# Fitting a minibinder to the surface of RecX

The surface in question on the clostridial regulatory protein RecX is mostly helical, with loops and a little strand alongside. It mixes exposed leucines and aromatic rings with glycines and charged side chains. Its partner here is a 74-residue helical minibinder.

Target sequence: MKIKAERGKANKIHILCDGEYTYTVDADFWYSCPYRSVQSIDDEQELAEFNFSVGSRCAFNAGLRLLGYGDHSKKELTRRLVQKGHSKECAEAAADRLEELGYIDDERCAENLARTLSERKGMSAKRVACELIRKGIPREIADNAASGLDFDPILRIIELLNTKYSRSLSDEKGVKRTIASLQRLGYGWSDIKSALRQAELETEDFDDV

Starting binder: SSEDDEGLSLEERLEKIAREAQERVAATDDPAEVRRILREVMEKLRELIAEYGEDKVDEAFVAIILMILKKLDQ

Every structure and outcome below is a prediction, and none rests on a binding measurement. All swaps are in the binder, and each mutant is compared with the working design, the highest-ranked version so far.

## The nonpolar patch around target Phe60 and Leu64

What happens on changing aspartate 58 to glycine and leucine 69 to isoleucine? The mutant ranks far higher than the start, which cannot be placed reliably on RecX. Binder Ile69 rests against target Phe60 and Leu101, while binder Gly58, also in the third helix, only grazes target Arg65. Isoleucine may suit that oily patch, but neither swap can be credited alone. Both enter the working design.

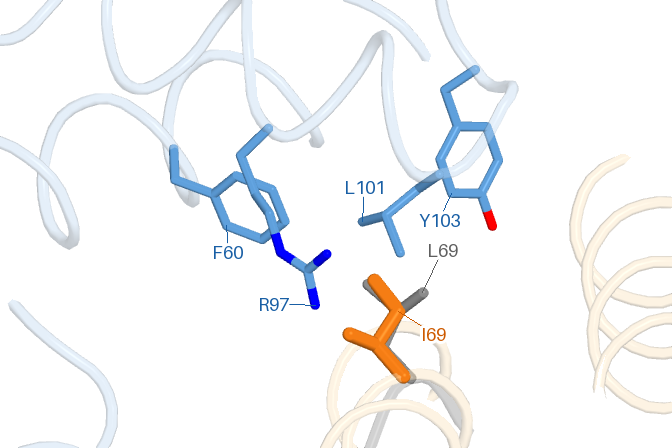
Leucine 69 to isoleucine near target Phe60, Leu101 and Tyr103, with the old side chain gray, the new one orange and target residues blue. Only one of the repeated predictions is pictured each time, with dashes for its possible hydrogen bonds; some don't hold up in repeat predictions, and the text doesn't count them.

How does the binder take leucine 38 to tyrosine with leucine 66 to glycine? It ranks far lower and no longer has a dependable docked position. In the working design, binder Leu38 meets target Tyr103, and binder Leu66 covers target Asp26, Phe60 and Leu64. Glycine could remove that cover and loosen the helix, or tyrosine could crowd its neighbors. Neither is kept.

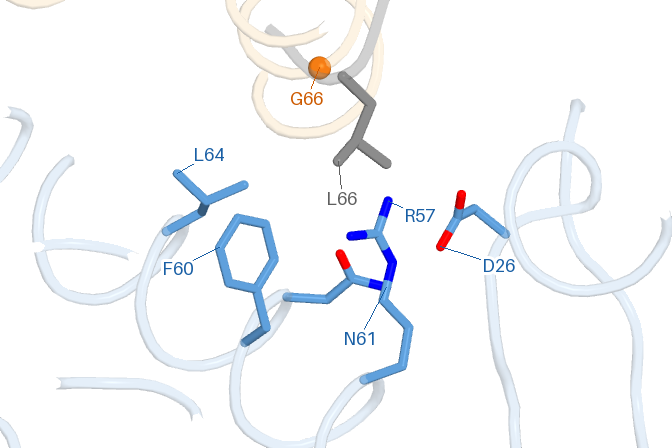
Leucine 66 to glycine, with target Asp26, Phe60 and Leu64.

What about isoleucine 65 to methionine? This swap is expected to enhance affinity and is carried forward. Isoleucine touches only target Leu64, whereas the longer, flexible methionine also reaches target Tyr103. Elsewhere, binder Arg46 gains a hydrogen bond to the backbone of target Gly70, binder Ile69 meets target Leu64, and binder Lys70 forms a salt bridge with target Asp28. The benefit may therefore involve the whole interface settling.

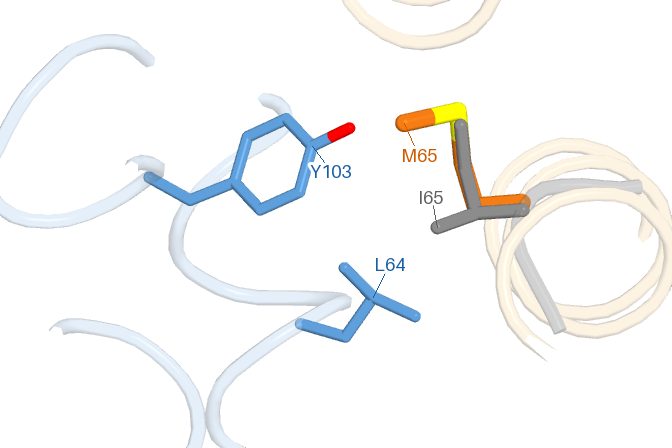
Isoleucine 65 to methionine beside target Leu64 and Tyr103.

## The patch and its borders

Where do leucine 38 to alanine and glutamate 59 to aspartate leave the design? It ranks higher, and both swaps stay. Binder Ala38, in the second helix, still touches target Tyr103. Binder Asp59 keeps glutamate's salt bridge to target Lys12, adds one to target Arg65 and lies against target Ala10. Binder Phe61 also picks up target Arg65, and binder Leu72 reaches target Leu101. The shorter acid may sit well between the positive charges, though the alanine could contribute too.

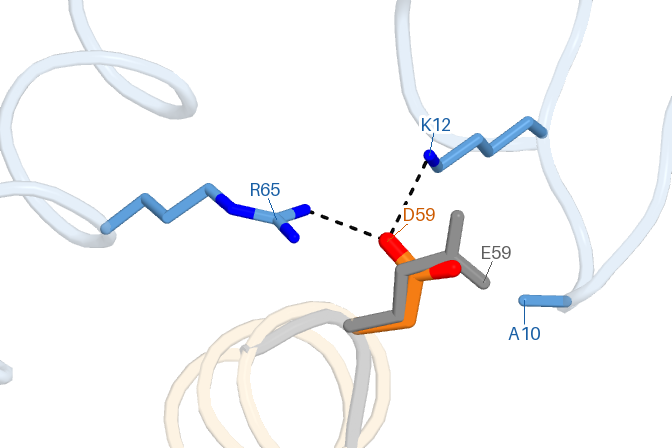
Glutamate 59 to aspartate among target Ala10, Lys12 and Arg65.

What follows from methionine 65 to glycine plus leucine 72 to glutamine? The ranking hardly moves, so the working design stands. Binder Gly65 only brushes target Leu64 and Tyr103, and the bridge to target Asp28 goes. However, binder Gln72 stays against target Leu101 and hydrogen-bonds to its backbone, while binder Arg35 bonds to the backbone of target Glu100. These polar gains may offset the lost packing.

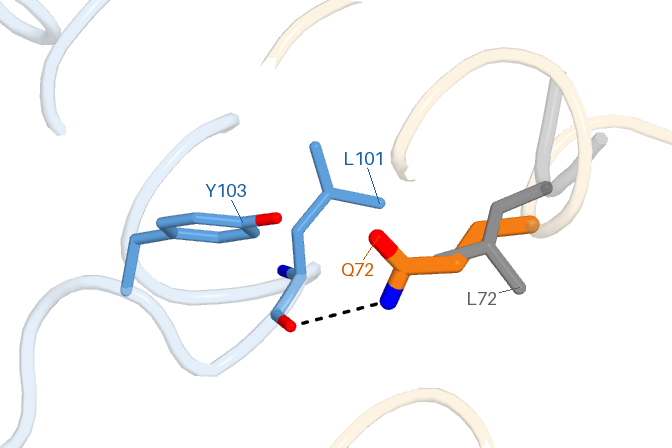
Leucine 72 to glutamine, with target Leu101 and Tyr103.

Does changing leucine 66 to isoleucine matter? Predicted affinity is about the same, and leucine remains. Isoleucine holds on to target Asp26 and Leu64 but loses target Phe60, suggesting some freedom of shape for a nonpolar side chain of this size.

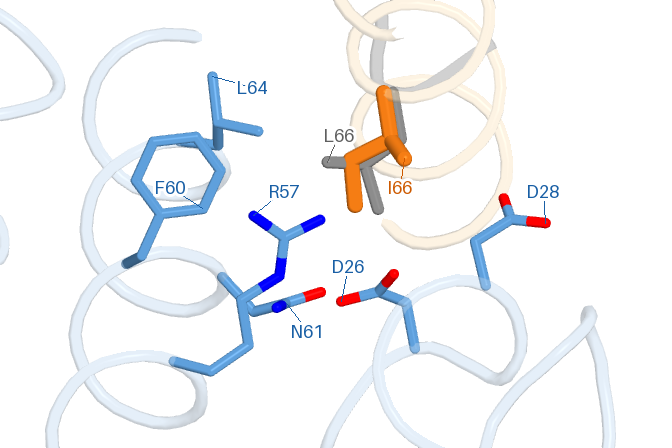
Leucine 66 to isoleucine near target Asp26, Phe60 and Leu64.

## The helix end and loop around target Gly68

How does isoleucine 49 to glutamate fare? It ranks lower and is dropped. This second-helix position trades packing against target Gly68 for a salt bridge with target Arg65. Meanwhile, binder Phe61 loses target Arg65 and Leu67, and binder Lys70 loses target Asp28. The new charge pair seems to come at the expense of the surrounding fit.

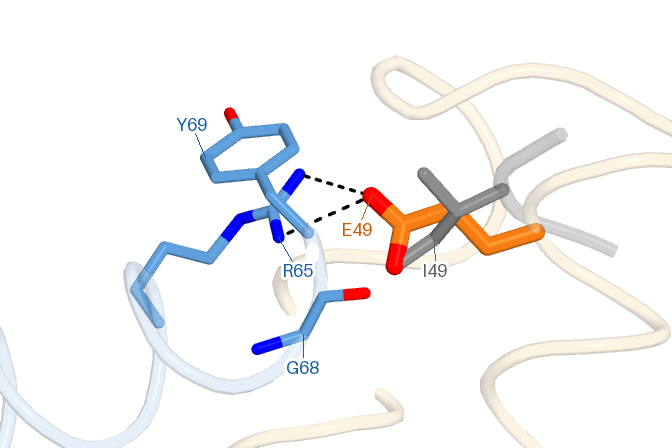
Isoleucine 49 to glutamate, with target Arg65, Gly68 and Tyr69.

And arginine 46 to threonine? The swap is expected to reduce affinity, so arginine stays. Binder Arg46 hydrogen-bonds to the backbone of target Leu67 and Gly70, lies along target Gly68 and Gly70, and pairs with target Asp71. Short, neutral threonine merely skims target Leu67 and Gly68. Helix ends often expose backbone carbonyls, which probably helps explain the preference for a long, positive hydrogen-bond donor.

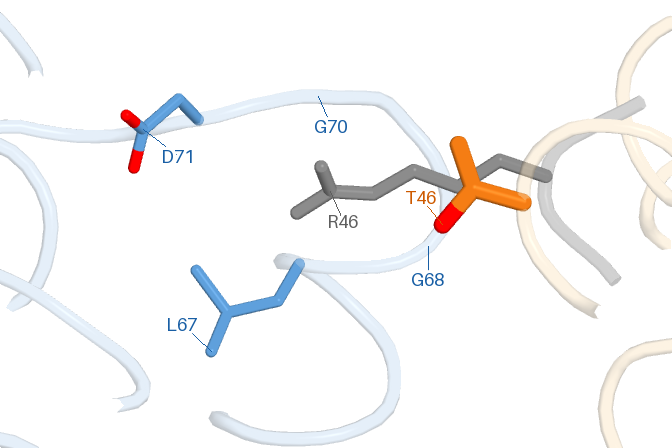
Arginine 46 to threonine beside target Leu67, Gly68, Gly70 and Asp71.

What comes of pairing isoleucine 49 to asparagine with phenylalanine 61 to isoleucine? The mutant ranks about level and is not adopted. Binder Phe61 spreads over target Leu64, Arg65, Leu67 and Gly68, where isoleucine makes only glancing contact. Binder Asn49 replaces packing against target Gly68 with a hydrogen bond to its backbone, which may compensate.

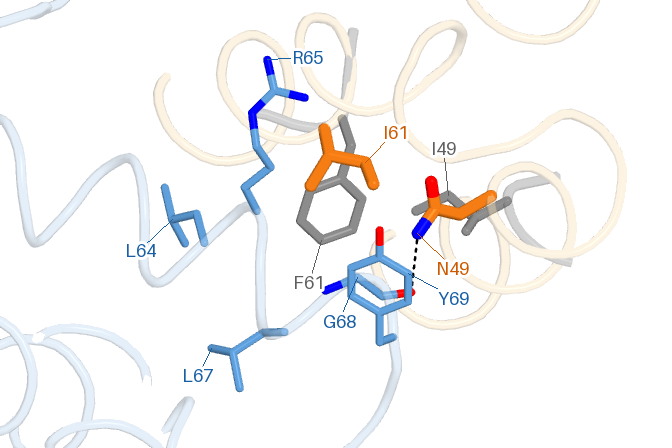
Phenylalanine 61 to isoleucine and isoleucine 49 to asparagine, with target Leu64, Arg65, Leu67 and Gly68.

What does shortening glutamate 54 to aspartate do? Little change in affinity is expected, and glutamate is retained. Either acid pairs with target Arg65 and touches target Tyr69, so the shared charge may count for more than length. New contacts from binder Arg35 to target Glu100 and Leu101 bring no clear advantage.

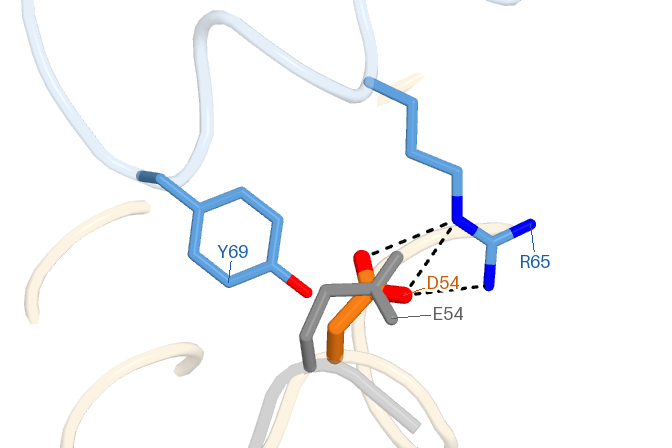
Glutamate 54 to aspartate next to target Arg65 and Tyr69.

## Along the far end of the binder's third helix

How is leucine 72 to lysine received? The rank is essentially unchanged, and leucine stays. Both residues lean on target Leu101, with lysine's hydrocarbon stem presumably standing in for leucine.

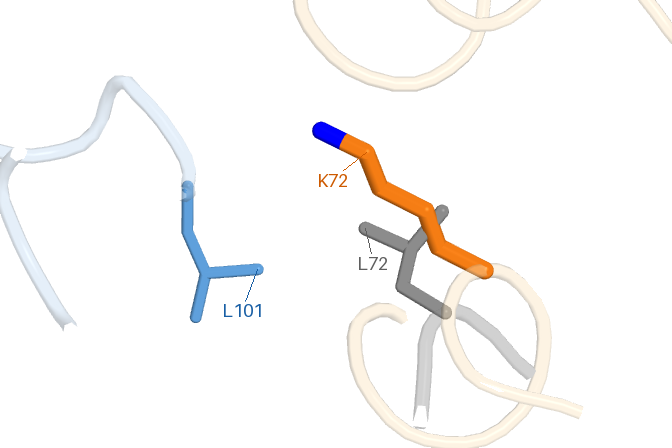
Leucine 72 to lysine beside target Leu101.

What of lysine 70 to tyrosine together with aspartate 73 to serine? This mutant ranks about the same and is set aside. The original residues form salt bridges with target Asp28 and Arg97, respectively, and neither replacement makes a lasting contact. Those bridges may be worth little, or a new hydrogen bond from binder Arg39 to the backbone of target Gly102 may make up for them.

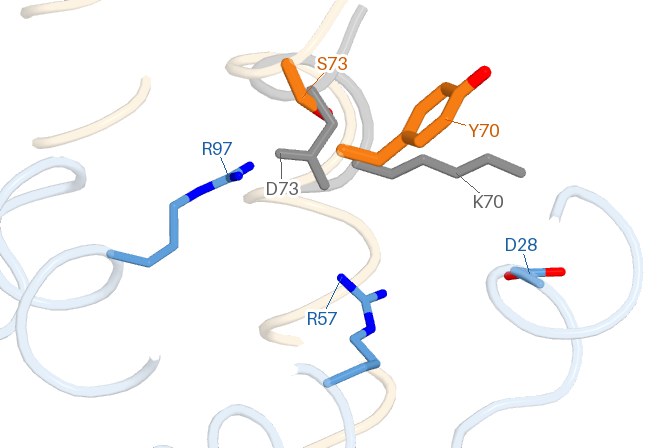
Aspartate 73 to serine and lysine 70 to tyrosine, with target Asp28, Arg57 and Arg97.

Where does leucine 66 to tyrosine land? It ranks lower, leaving leucine in place. Tyrosine touches and hydrogen-bonds to target Arg57 but gives up target Asp26, Phe60 and Leu64. The larger, polar-tipped ring apparently fits poorly in the spot that leucine or isoleucine can occupy.

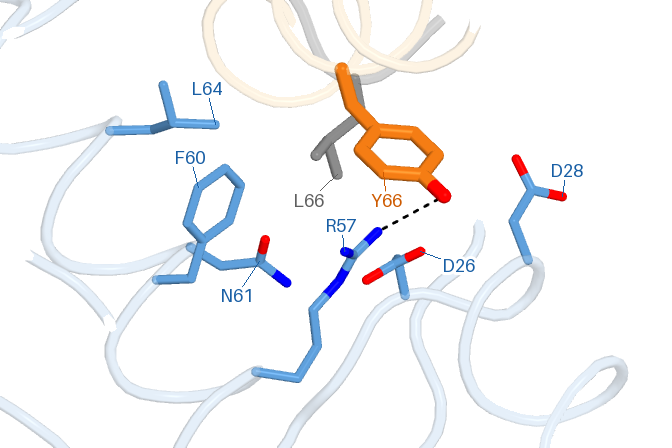
Leucine 66 to tyrosine near target Asp26, Arg57, Phe60 and Leu64.

## Around target Arg65 and the neighboring loop

What is the effect of arginine 46 to histidine with phenylalanine 61 to tyrosine? The pair is expected to reduce affinity sharply and is discarded. Binder His46 touches only target Gly68, without arginine's hydrogen bonds or salt bridge. Binder Tyr61 adds bonds to the backbone of target Leu64 and Gly68 but loses target Leu67. Losing arginine is a plausible cost, given the threonine mutant, although tyrosine's share is unresolved.

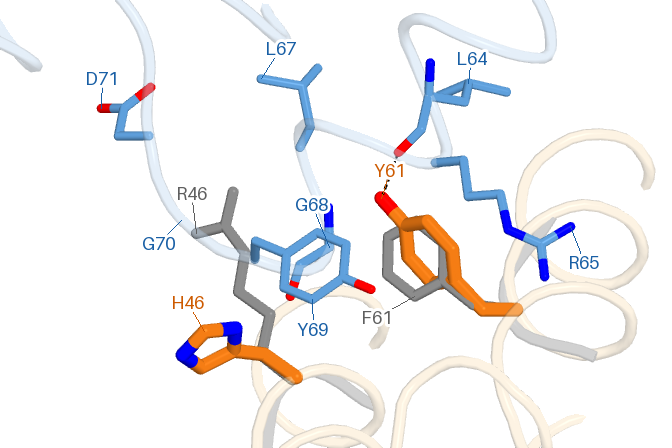
Phenylalanine 61 to tyrosine and arginine 46 to histidine, with target Leu64, Leu67, Gly68, Gly70 and Asp71.

Do glutamate 43 to glycine and isoleucine 49 to valine shift the ranking? Not appreciably, and neither is carried forward. Binder position 43 has no stable target contact either way, and valine preserves isoleucine's nonpolar contact with target Gly68.

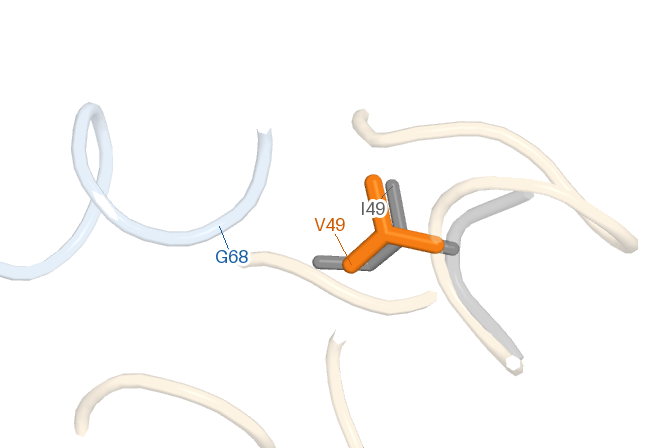
Isoleucine 49 to valine beside target Gly68.

How do aspartate 59 to leucine and lysine 70 to arginine play out? Together they rank lower, so the working design holds. Binder Arg70 maintains the bridge to target Asp28. Binder Leu59 rests against target Arg65 but cannot pair with its charge or that of target Lys12. The missing acid is the likelier cause, though it is not tested alone.

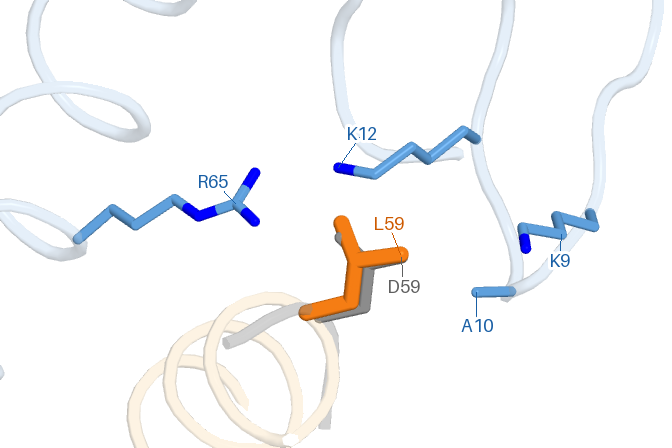
Aspartate 59 to leucine among target Lys9, Ala10, Lys12 and Arg65.

What does valine 62 to methionine bring? Expected affinity stays about level, and valine is kept. Valine touches target Arg65, and methionine extends to target Asn61 and Leu64 as well. Its binder neighbors Phe61 and Leu66 lose some packing, however, so the longer chain may simply redistribute contact.

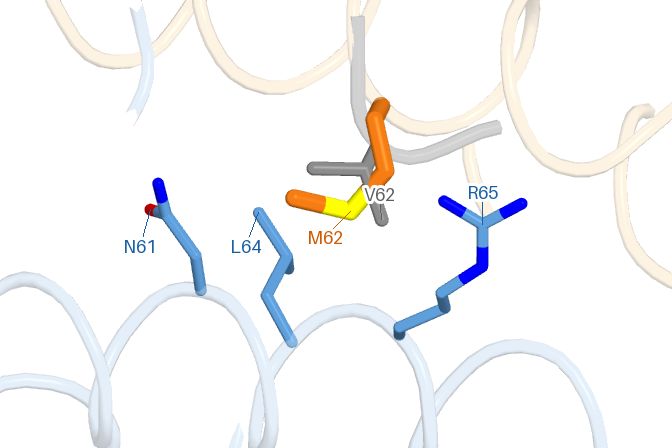
Valine 62 to methionine, with target Asn61, Leu64 and Arg65.

## The interface as a whole

The best design overall ranks far higher than the start and has a confidently predicted interface. It carries leucine 38 to alanine, aspartate 58 to glycine, glutamate 59 to aspartate, isoleucine 65 to methionine and leucine 69 to isoleucine.

Final binder: SSEDDEGLSLEERLEKIAREAQERVAATDDPAEVRRIAREVMEKLRELIAEYGEDKVGDAFVAIMLMIIKKLDQ

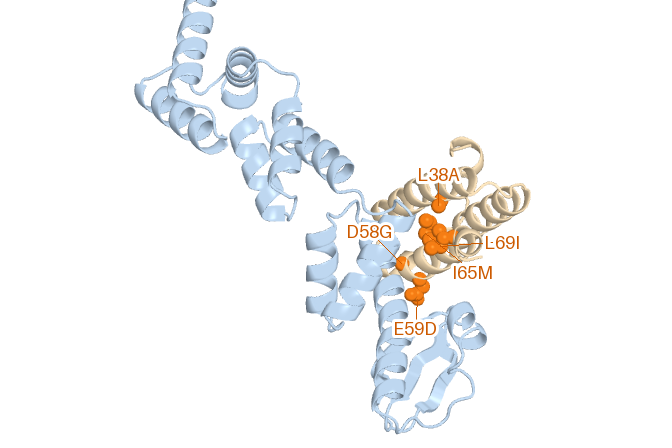
The final complex, with the target pale blue, the binder pale orange and side chains that differ from the start as orange spheres.

The predictions favor a nonpolar binder face over target Phe60, Leu64 and Tyr103: methionine over isoleucine at 65, leucine or isoleucine at 66, and Ile69 and Ala38, each supported only as part of a pair. Binder Phe61 extends that face toward target Gly68. Around it, they favor binder Arg46 for the backbone of target Leu67 and Gly70 and the charge of target Asp71, and probably binder Asp59 between target Lys12 and Arg65.

On the binder, either acid serves at 54, and positions 62, 70, 72 and 73 show some latitude. The modelled results argue against a short replacement at 46, glutamate at 49 and tyrosine at 66, and, from paired swaps, against glycine at 66 with tyrosine at 38, or leucine at 59 with arginine at 70. On this surface, a new salt bridge or hydrogen bond need not raise predicted affinity when it displaces existing packing.